The target is a DUF2190 domain-containing protein from Pseudomonadota bacteria, and the sequence used here may be just one domain of it. The binder is an antibody Fv, numbered sequentially along each chain.

Target sequence: MANPGFIKTYDAGAAITPYTIVKFTGTDFQVIPAAAVGDSLAGVTTEIASNSGERVDVVHSGCAYVQAGGTIAAGDPITTNASGQAVKAAPASGANNNCIGRARQSAVSGDVFEVLLDFFTLQG

Starting design: VH: QVQLQQSGAELARPGASVKLSCKASGYSFTLSSISWVKQRTGQGLEWIGENDLLSGNLYHNEKFRGKATLTADKSSSTAYVQLSSLTSEDSAVYFCARRELLTHDVYWGQGTLVTVSA VL: DVLMTQTPLSLPVSLGDQASISCRSSQSWGESRAKAGLEWYLQKPGQSPKLLIYKLSNRASGVPDRFSGSGSGTDFTLKISRVEAEDLGVYYCFQRIEEPQTFGGGTKLEIK

Modelled complex:
Amino acid sequence: MANPGFIKTYDAGAAITPYTIVKFTGTDFQVIPAAAVGDSLAGVTTEIASNSGERVDVVHSGCAYVQAGGTIAAGDPITTNASGQAVKAAPASGANNNCIGRARQSAVSGDVFEVLLDFFTLQG
Amino acid sequence: QVQLQQSGAELARPGASVKLSCKASGYSFTLSSISWVKQRTGQGLEWIGENDLLSGNLYHNEKFRGKATLTADKSSSTAYVQLSSLTSEDSAVYFCARRELLTHDVYWGQGTLVTVSA
Amino acid sequence: DVLMTQTPLSLPVSLGDQASISCRSSQSWGESRAKAGLEWYLQKPGQSPKLLIYKLSNRASGVPDRFSGSGSGTDFTLKISRVEAEDLGVYYCFQRIEEPQTFGGGTKLEIK
Repeated sequence: MANPGFIKTYDAGAAITPYTIVKFTGTDFQVIPAAAVGDSLAGVTTEIASNSGERVDVVHSGCAYVQAGGTIAAGDPITTNASGQAVKAAPASGANNNCIGRARQSAVSGDVFEVLLDFFTLQG
Repeated sequence: QVQLQQSGAELARPGASVKLSCKASGYSFTLSSISWVKQRTGQGLEWIGENDLLSGNLYHNEKFRGKATLTADKSSSTAYVQLSSLTSEDSAVYFCARRELLTHDVYWGQGTLVTVSA
Repeated sequence: DVLMTQTPLSLPVSLGDQASISCRSSQSWGESRAKAGLEWYLQKPGQSPKLLIYKLSNRASGVPDRFSGSGSGTDFTLKISRVEAEDLGVYYCFQRIEEPQTFGGGTKLEIK
């Protein structure tokens, strides 16, 4: 396990796989997998899968493991793809990507790798 | 204890289909990916595709699309490749390989020989 | 598809020699991208392949320190500082950086 800062428990609004980027749904204390670079990113889930309606732990700070959805280099700013997997943020000119932090290690699609969580918006 | 046990050799006629299995023993089946690799006698290794058991995504070499179909049964910890419309070009040893997604450890099955002859 | 071209096809050595195996990719990668998914495998006769090097230069568990990987751009190298009898077999480079994942054609390390 990475060295997390703090973890909070939420209601899972959908099935959520381990090591997935999640977003707030707008329902109090509920998260679902993130799907777009503009989503309200909450953090990353742990090694435990959750079914819809179950409780899910979300890592908000420190280091977290996340599954890559593309090729990552160490230091890359990290946002979500359509499946809550980590991708390098590459916003088009004038566009914004919400990021969960930066990669601590390289990865290829499918790998689980470490991100230093530090939420920011990257503008192209 | 064998981590990956592959099914036995197959002898098939052209045009038939075969389904090869790769049974994992161990507790991390869903935190890994399973790749399939073809090796014709005396030749090199060729990547067929990968089943990412964490996300459920399938990754295919387009050369094998329509030829090889990758599936898995999580309850039995078994991955499968089905080879359809067999020709002599499909005669080969087929390996499965399991990659641990966190550690990058890679474990290989023993291989399954498929022989296609008229 | 990314073509991985290995040289030489056969590398005869005496035990104790240094060996160097080259792998050239049809696509250029900087060191950071190669560190994501460039790998080396050894297949001994009659056996399944075994991972030697992952992420360009990291030795897999149980792999002796006489094995090292390096490279960038299109050129990648596996070096064996002192060849032992257990090192004989066919070496493959492998990339999982771009889809589809591809192996090199292999280099046979054999006794001179």

The site on the target combines strand residues, including Tyr65, Gln67 and Gly110 to Val112, with loop residues such as Pro18, Tyr19, Glu47 and Gln105 to Val108. All the structures and effects described here are computed predictions, not measurements. Each design is built on and compared with the template, the best design up to that point.

## Design 1: both CDR3 loops

Does heavy-chain L102G/light-chain I97N reduce the binder's affinity for the target? Yes, predicted affinity drops sharply. In the template, heavy-chain Leu102 rests against target Tyr65 and Val112, and light-chain Ile97 has a backbone hydrogen bond with target Thr71. The mutant cannot be placed reliably on the target. Glycine may leave a gap on that hydrophobic surface, but either mutation could be responsible.

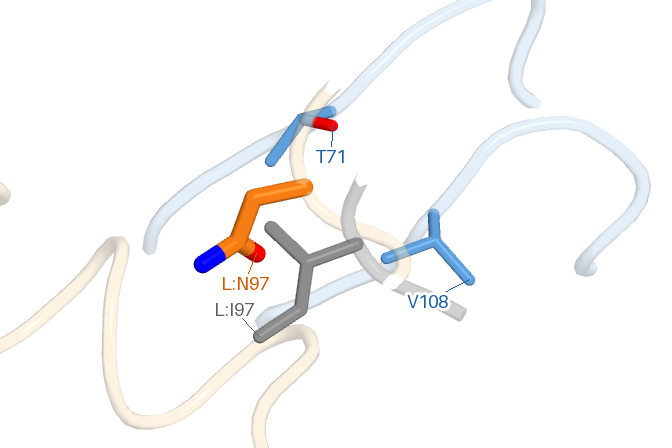
Light-chain I97N near target Thr71 and Val108, with the old side chain gray, the new one orange and the target's residues blue. Only one of the repeated predictions is pictured each time, with dashes for its possible hydrogen bonds; only those that persist from model to model count as bonds in the text.

## Design 2: CDR-L2

How does predicted affinity change with light-chain K55S? It falls steeply. Lys55 donates a hydrogen bond to the backbone of target Ser106, whereas the serine version yields no dependable complex. Serine is probably too short to reach this target loop.

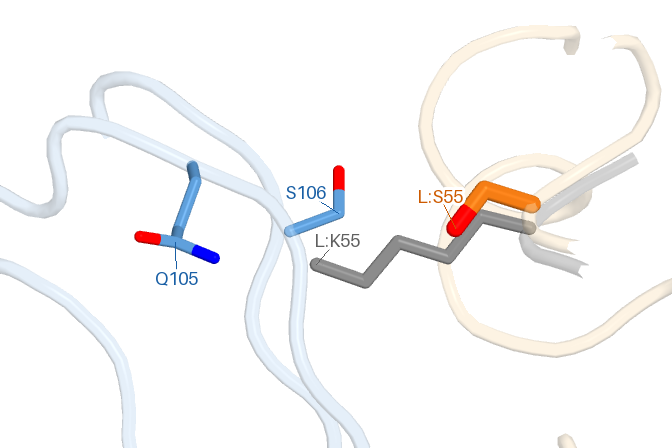
Light-chain K55S near target Gln105 and Ser106.

## Design 3: CDR-H2

Could heavy-chain D52N weaken the interaction with the target? Unlikely; it is predicted to strengthen it. Asp52 hydrogen-bonds to target Gln67, while Asn52 bonds to the backbone of target Gly110 instead. Asparagine is about the same size but uncharged, and its amide can donate a hydrogen bond, which plausibly suits a backbone carbonyl. This design becomes the template.

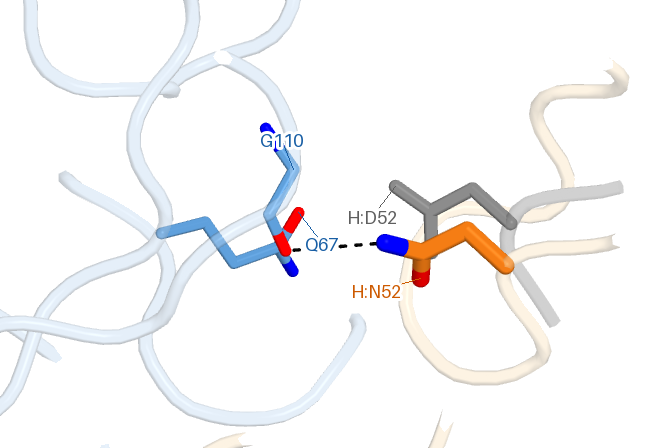
Heavy-chain D52N near target Gln67 and Gly110.

## Design 4: both CDR3 loops

Does heavy-chain L102R/light-chain I97Q reduce affinity? No, predicted affinity increases. Heavy-chain Arg102 keeps leucine's packing on target Tyr65 and Val112, presumably through its long aliphatic stem, but gives up Tyr19. Light-chain Gln97 grazes target Thr71 and Val108, where isoleucine grazed only Val108.

Elsewhere, heavy-chain Asn52 adds a hydrogen bond to target Gln67, while heavy-chain Tyr59 loses its bond to target Ser109 and light-chain Lys35 its backbone bond to target Ser106. These mixed changes do not clearly explain the gain, and both mutations enter the template.

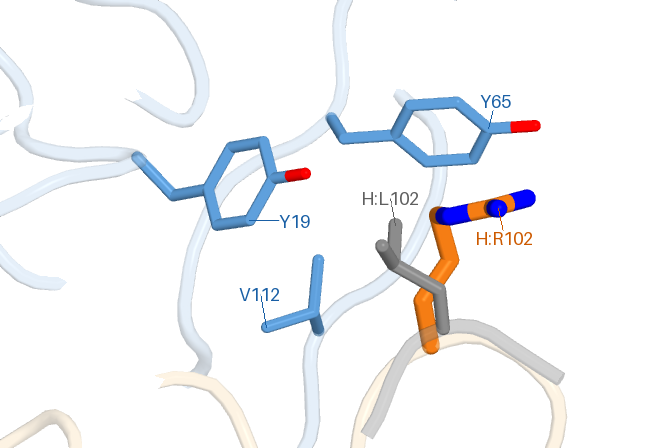
Heavy-chain L102R near target Tyr19, Tyr65 and Val112.

## Design 5: CDR-H1

What happens to predicted affinity with heavy-chain L31H? It holds roughly steady. Leu31 lies against target Pro18, whereas histidine lies against target Tyr19 and Glu47 and hydrogen-bonds to the Glu47 backbone. The new contacts seem only to compensate for the old, so the template keeps leucine.

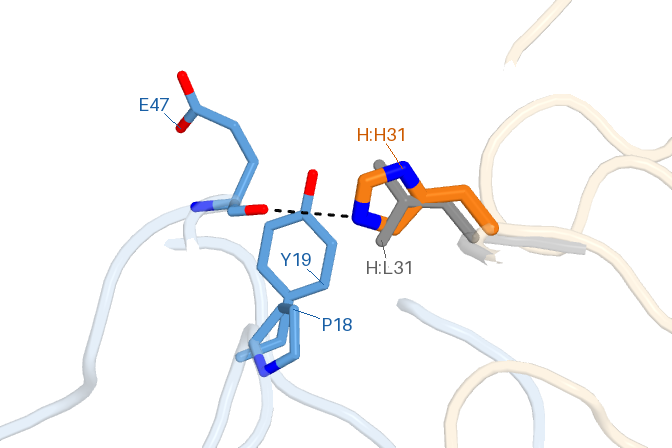
Heavy-chain L31H near target Pro18, Tyr19 and Glu47.

## Design 6: CDR-H2 and CDR-L3

Could heavy-chain L54R/light-chain R96N weaken the interaction? Yes, it is predicted to weaken it greatly. Heavy-chain Leu54 packs against target Pro18 and Gln67, and light-chain Arg96 forms a salt bridge with target Asp111. The mutant has no trustworthy docked structure. Asparagine cannot supply the bridge's positive charge, and arginine may crowd leucine's spot, but this design cannot separate those effects.

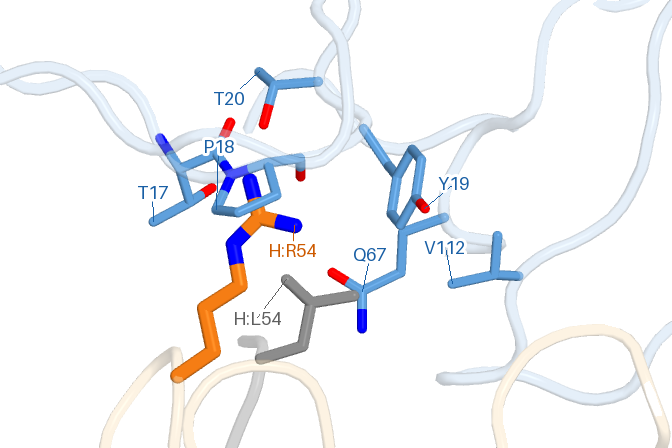
Heavy-chain L54R, overlaid on the template's pose, near target Pro18, Tyr19 and Gln67.

## Design 7: CDR-H2

Does heavy-chain L54I/Y59L reduce affinity? No, modelled affinity goes up. Ile54 retains leucine's contacts with target Pro18 and Gln67 and adds Tyr19. Tyr59 only brushed target Ser109 and Gly110, and Leu59 makes no lasting contact. Heavy-chain Leu31 also gains packing on target Glu47. Isoleucine's branching may fit this patch better, although the credit belongs to the pair, and both join the template.

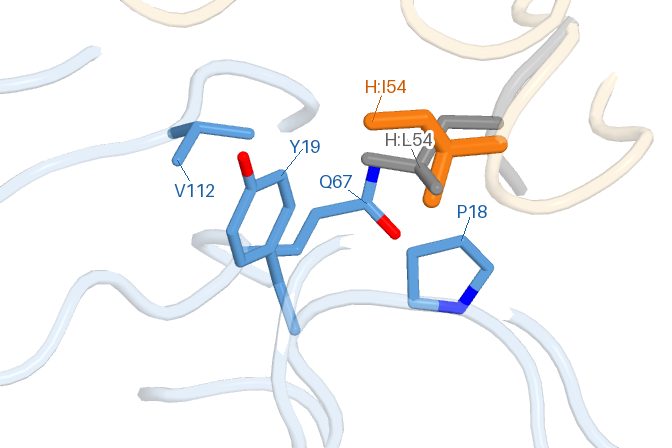
Heavy-chain L54I near target Pro18, Tyr19 and Gln67.

## Design 8: CDR-H2 and CDR-H3

How does predicted affinity respond to heavy-chain S55P/R102V? It falls a long way. Ser55 skims target Gln67 and Gln85, while proline packs against Gln67. Val102 keeps arginine's contacts with target Tyr65 and Val112 and adds Tyr19, but heavy-chain Leu31 leaves target Glu47. These contacts hardly account for so large a loss. Proline may strain its loop, or valine may be too short.

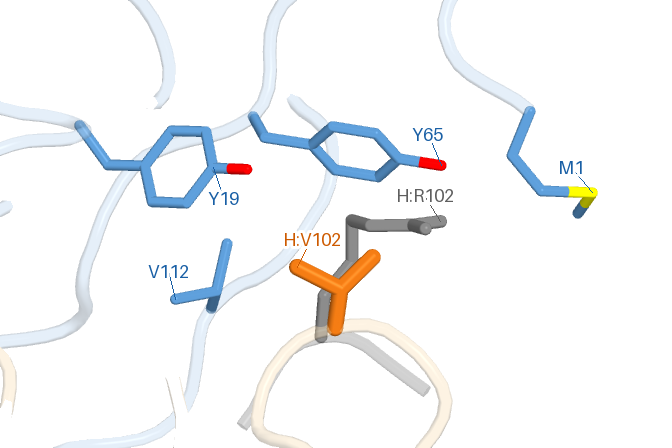
Heavy-chain R102V near target Tyr19, Tyr65 and Val112.

## Design 9: both CDR1 loops

Could heavy-chain L31R/light-chain G37P weaken the interaction? Yes, the prediction is that it does. Heavy-chain Arg31 keeps leucine's contact with target Glu47, without forming a salt bridge, and loses Pro18. Light-chain Pro37 presses on target Val108, which glycine scarcely reached, and light-chain Gln97 settles against target Thr71 and Val108.

However, light-chain Ala36 comes off target Ser106 and Ala107, and light-chain Glu31 approaches the similarly charged target Asp76. Lost packing and repulsion may outweigh the gains, though neither mutation can be singled out.

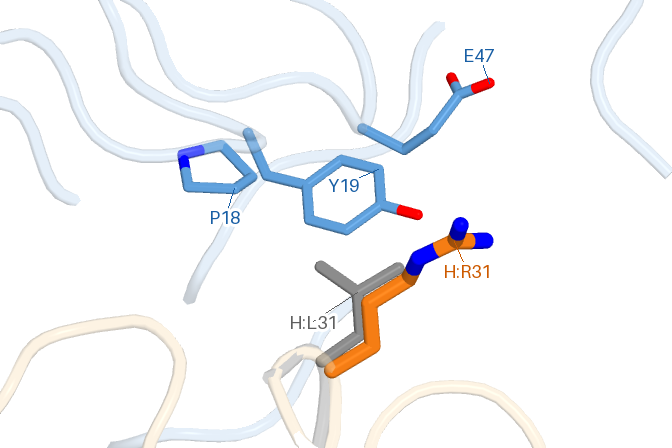
Heavy-chain L31R near target Pro18, Tyr19 and Glu47.

## Design 10: CDR-L3

Does light-chain R96E reduce affinity? Yes, predicted affinity decreases dramatically, and no convincing complex forms. Glutamate removes the salt bridge to target Asp111 and would put a negative charge beside it, probably turning attraction into repulsion.

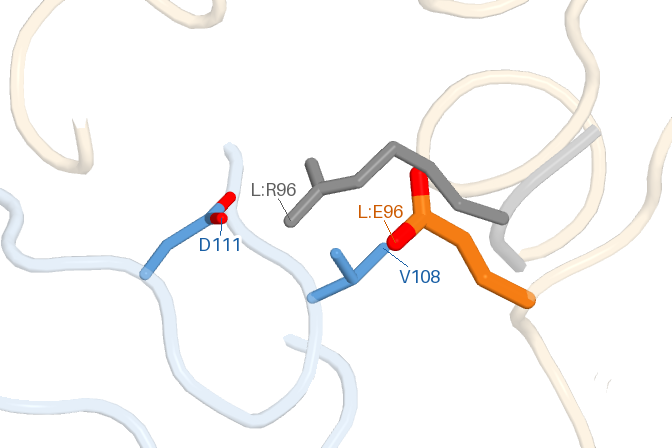
Light-chain R96E near target Val108 and Asp111.

## Design 11: CDR-H2

What is the effect of heavy-chain I54Y on predicted affinity? It falls sharply. Tyrosine still packs on target Pro18 and Gln67 and even hydrogen-bonds to Gln67, but it loses isoleucine's contact with Tyr19. Heavy-chain Asn52 loses its bonds to target Gln67 and Gly110, and heavy-chain Leu31 shifts from target Glu47 to Tyr19. The ring appears too bulky, disturbing its neighbors at a cost that new packing of light-chain Arg96 on target Val108 does not repay.

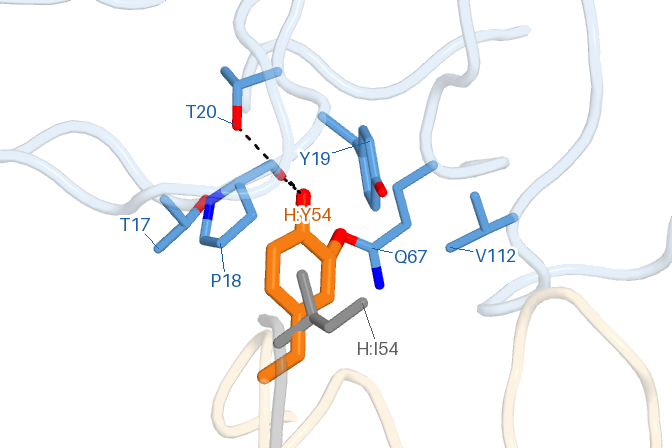
Heavy-chain I54Y near target Pro18, Tyr19 and Gln67.

## Design 12: CDR-H2 and CDR-H3

Could heavy-chain N52D/L101Y weaken the interaction? Yes, it is expected to. Asp52 keeps the hydrogen bond to target Gln67 but loses the one to the Gly110 backbone. Tyr101 preserves leucine's backbone-to-backbone bond with target Val112 and extends its packing from Asp111 to Gly110 and Val112. Light-chain Arg96 also gains contact with target Val108. Since this undoes the favorable D52N, aspartate is a reasonable suspect, while tyrosine's own effect remains unknown.

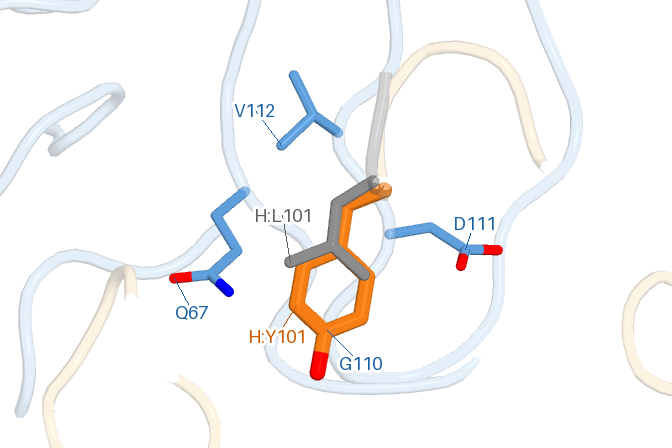
Heavy-chain L101Y near target Gly110, Asp111 and Val112.

## Design 13: CDR-L2

Does light-chain K55I reduce affinity? No, predicted affinity stays about level. Isoleucine trades lysine's hydrogen bond to the target Ser106 backbone for packing on Ser106 and Val108. Light-chain Ala36 loses target Ser106 and Ala107, but light-chain Arg33, Lys35 and Arg96 gain contacts with target Ala74, Ser106 and Val108, respectively. Taken with K55S, this suggests that the position needs enough bulk to reach the loop, with or without charge. The template keeps lysine.

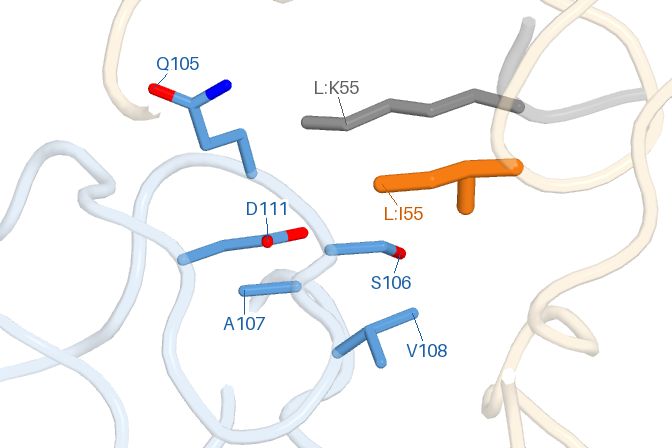
Light-chain K55I near target Ser106, Ala107 and Val108.

## Design 14: CDR-H2 and CDR-L3

How does predicted affinity change with heavy-chain S55T/light-chain R96M? It drops heavily. Heavy-chain Thr55 brushes target Gln67 and Gln85 just as serine did, although heavy-chain Asn52 loses its bond to Gln67. Light-chain Met96 is long but neutral, and only glances off target Val108. Losing the salt bridge to target Asp111 is the likelier cause, though threonine may contribute.

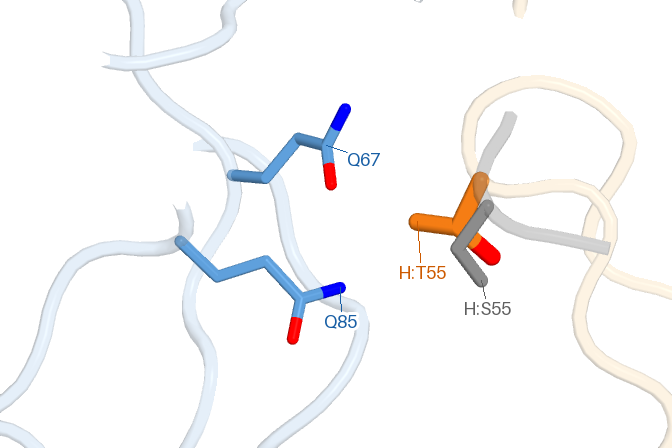
Heavy-chain S55T near target Gln67 and Gln85.

## Design 15: CDR-L3

Could light-chain R96Y weaken the interaction? Yes, it is predicted to weaken it severely. Tyrosine packs on target Val108, and light-chain Arg33 gains a hydrogen bond to the target Ala74 backbone, but the salt bridge to target Asp111 is gone. Because this lone mutation introduces no opposing charge, it suggests that arginine's charge pairing is itself important.

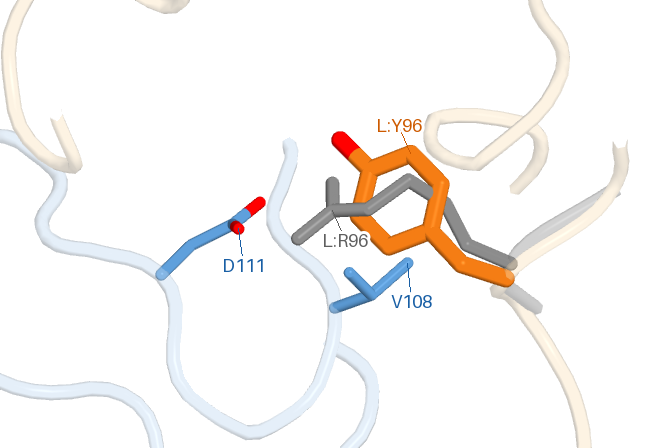
Light-chain R96Y near target Val108 and Asp111.

## Design 16: CDR-H3

Does heavy-chain L101V reduce affinity? Yes, computed affinity decreases. Leu101 packs on target Asp111 and makes a backbone-to-backbone hydrogen bond with target Val112, whereas valine only packs on Val112. Heavy-chain Asn52 also loses its bond to target Gln67. Valine is shorter and branches next to the backbone, which may shift the loop out of alignment with the target strand.

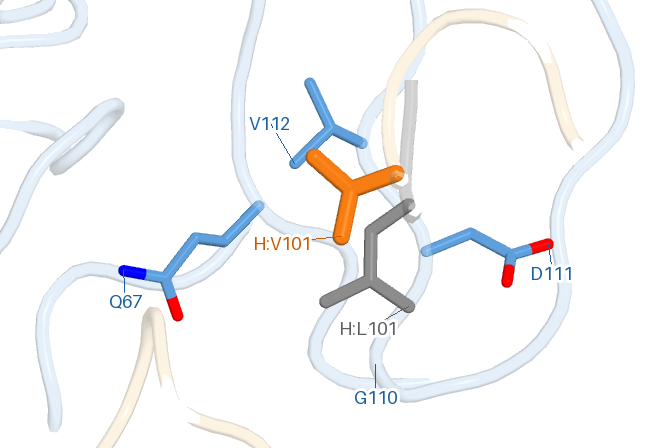
Heavy-chain L101V near target Gln67, Asp111 and Val112.

## Design 17: CDR-H3 and CDR-L1

What happens to predicted affinity with heavy-chain R102L/light-chain R33N? It falls. Heavy-chain Leu102 covers target Tyr65 and Val112 as arginine does, and neither light-chain Arg33 nor Asn33 touches the target consistently. The contacts therefore leave the loss unexplained. Each mutation removes a positive charge, which could matter at longer range.

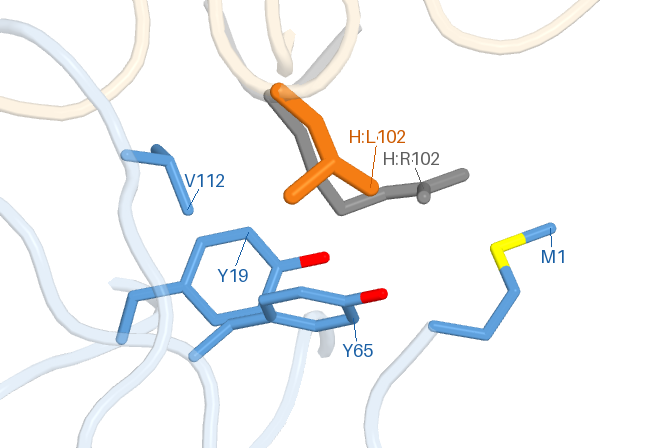
Heavy-chain R102L near target Tyr65 and Val112.

## What this target wants from a binder

Design 7 is the best overall, carrying heavy-chain D52N/L54I/Y59L/L102R and light-chain I97Q. Its interface is modelled with confidence, and its predicted affinity is far above that of the starting design.

Final design: VH: QVQLQQSGAELARPGASVKLSCKASGYSFTLSSISWVKQRTGQGLEWIGENNLISGNLLHNEKFRGKATLTADKSSSTAYVQLSSLTSEDSAVYFCARRELRTHDVYWGQGTLVTVSA VL: DVLMTQTPLSLPVSLGDQASISCRSSQSWGESRAKAGLEWYLQKPGQSPKLLIYKLSNRASGVPDRFSGSGSGTDFTLKISRVEAEDLGVYYCFQRQEEPQTFGGGTKLEIK

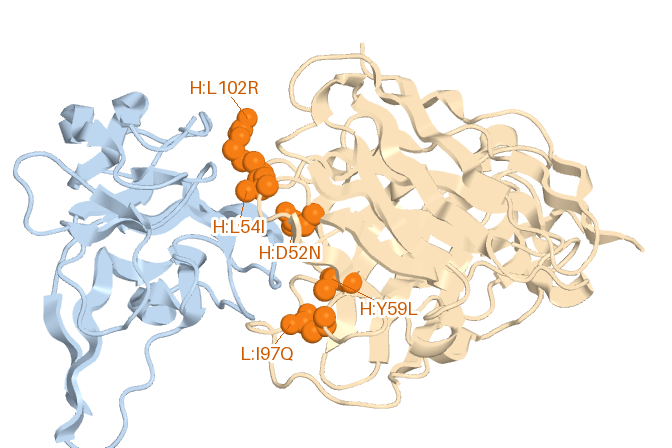
The final complex, with the target pale blue, the binder pale orange and the side chains that differ from the start as orange spheres.

The predictions most consistently favor arginine at light-chain 96, paired with target Asp111; every design that replaces it fares much worse. At light-chain 55, they favor enough bulk to reach the target loop around Ser106, which lysine or isoleucine provides.

On the heavy chain, they favor a neutral amide at 52, bonded to target Gln67 and Gly110, and a compact hydrophobic side chain at 54, against target Pro18, Tyr19 and Gln67. Leucine at 101 maintains the backbone pairing with target Val112. Arginine at 102 covers target Tyr65 and Val112, though its benefit is never isolated, and position 31 accepts leucine or histidine. Heavy-chain His104 on target Asp111 and light-chain Ala36 on target Ser106 and Ala107 complete the interface but are never mutated.

The predictions disfavor serine at light-chain 55 and, on the heavy chain, aspartate at 52, tyrosine at 54 and valine at 101. Proline in CDR-H2 or CDR-L1 appears only in weaker double mutants and deserves caution. Above all, they argue against gaining extra packing at the expense of the salt bridge to target Asp111 or the hydrogen bonds to the target backbone at Gly110 and Val112.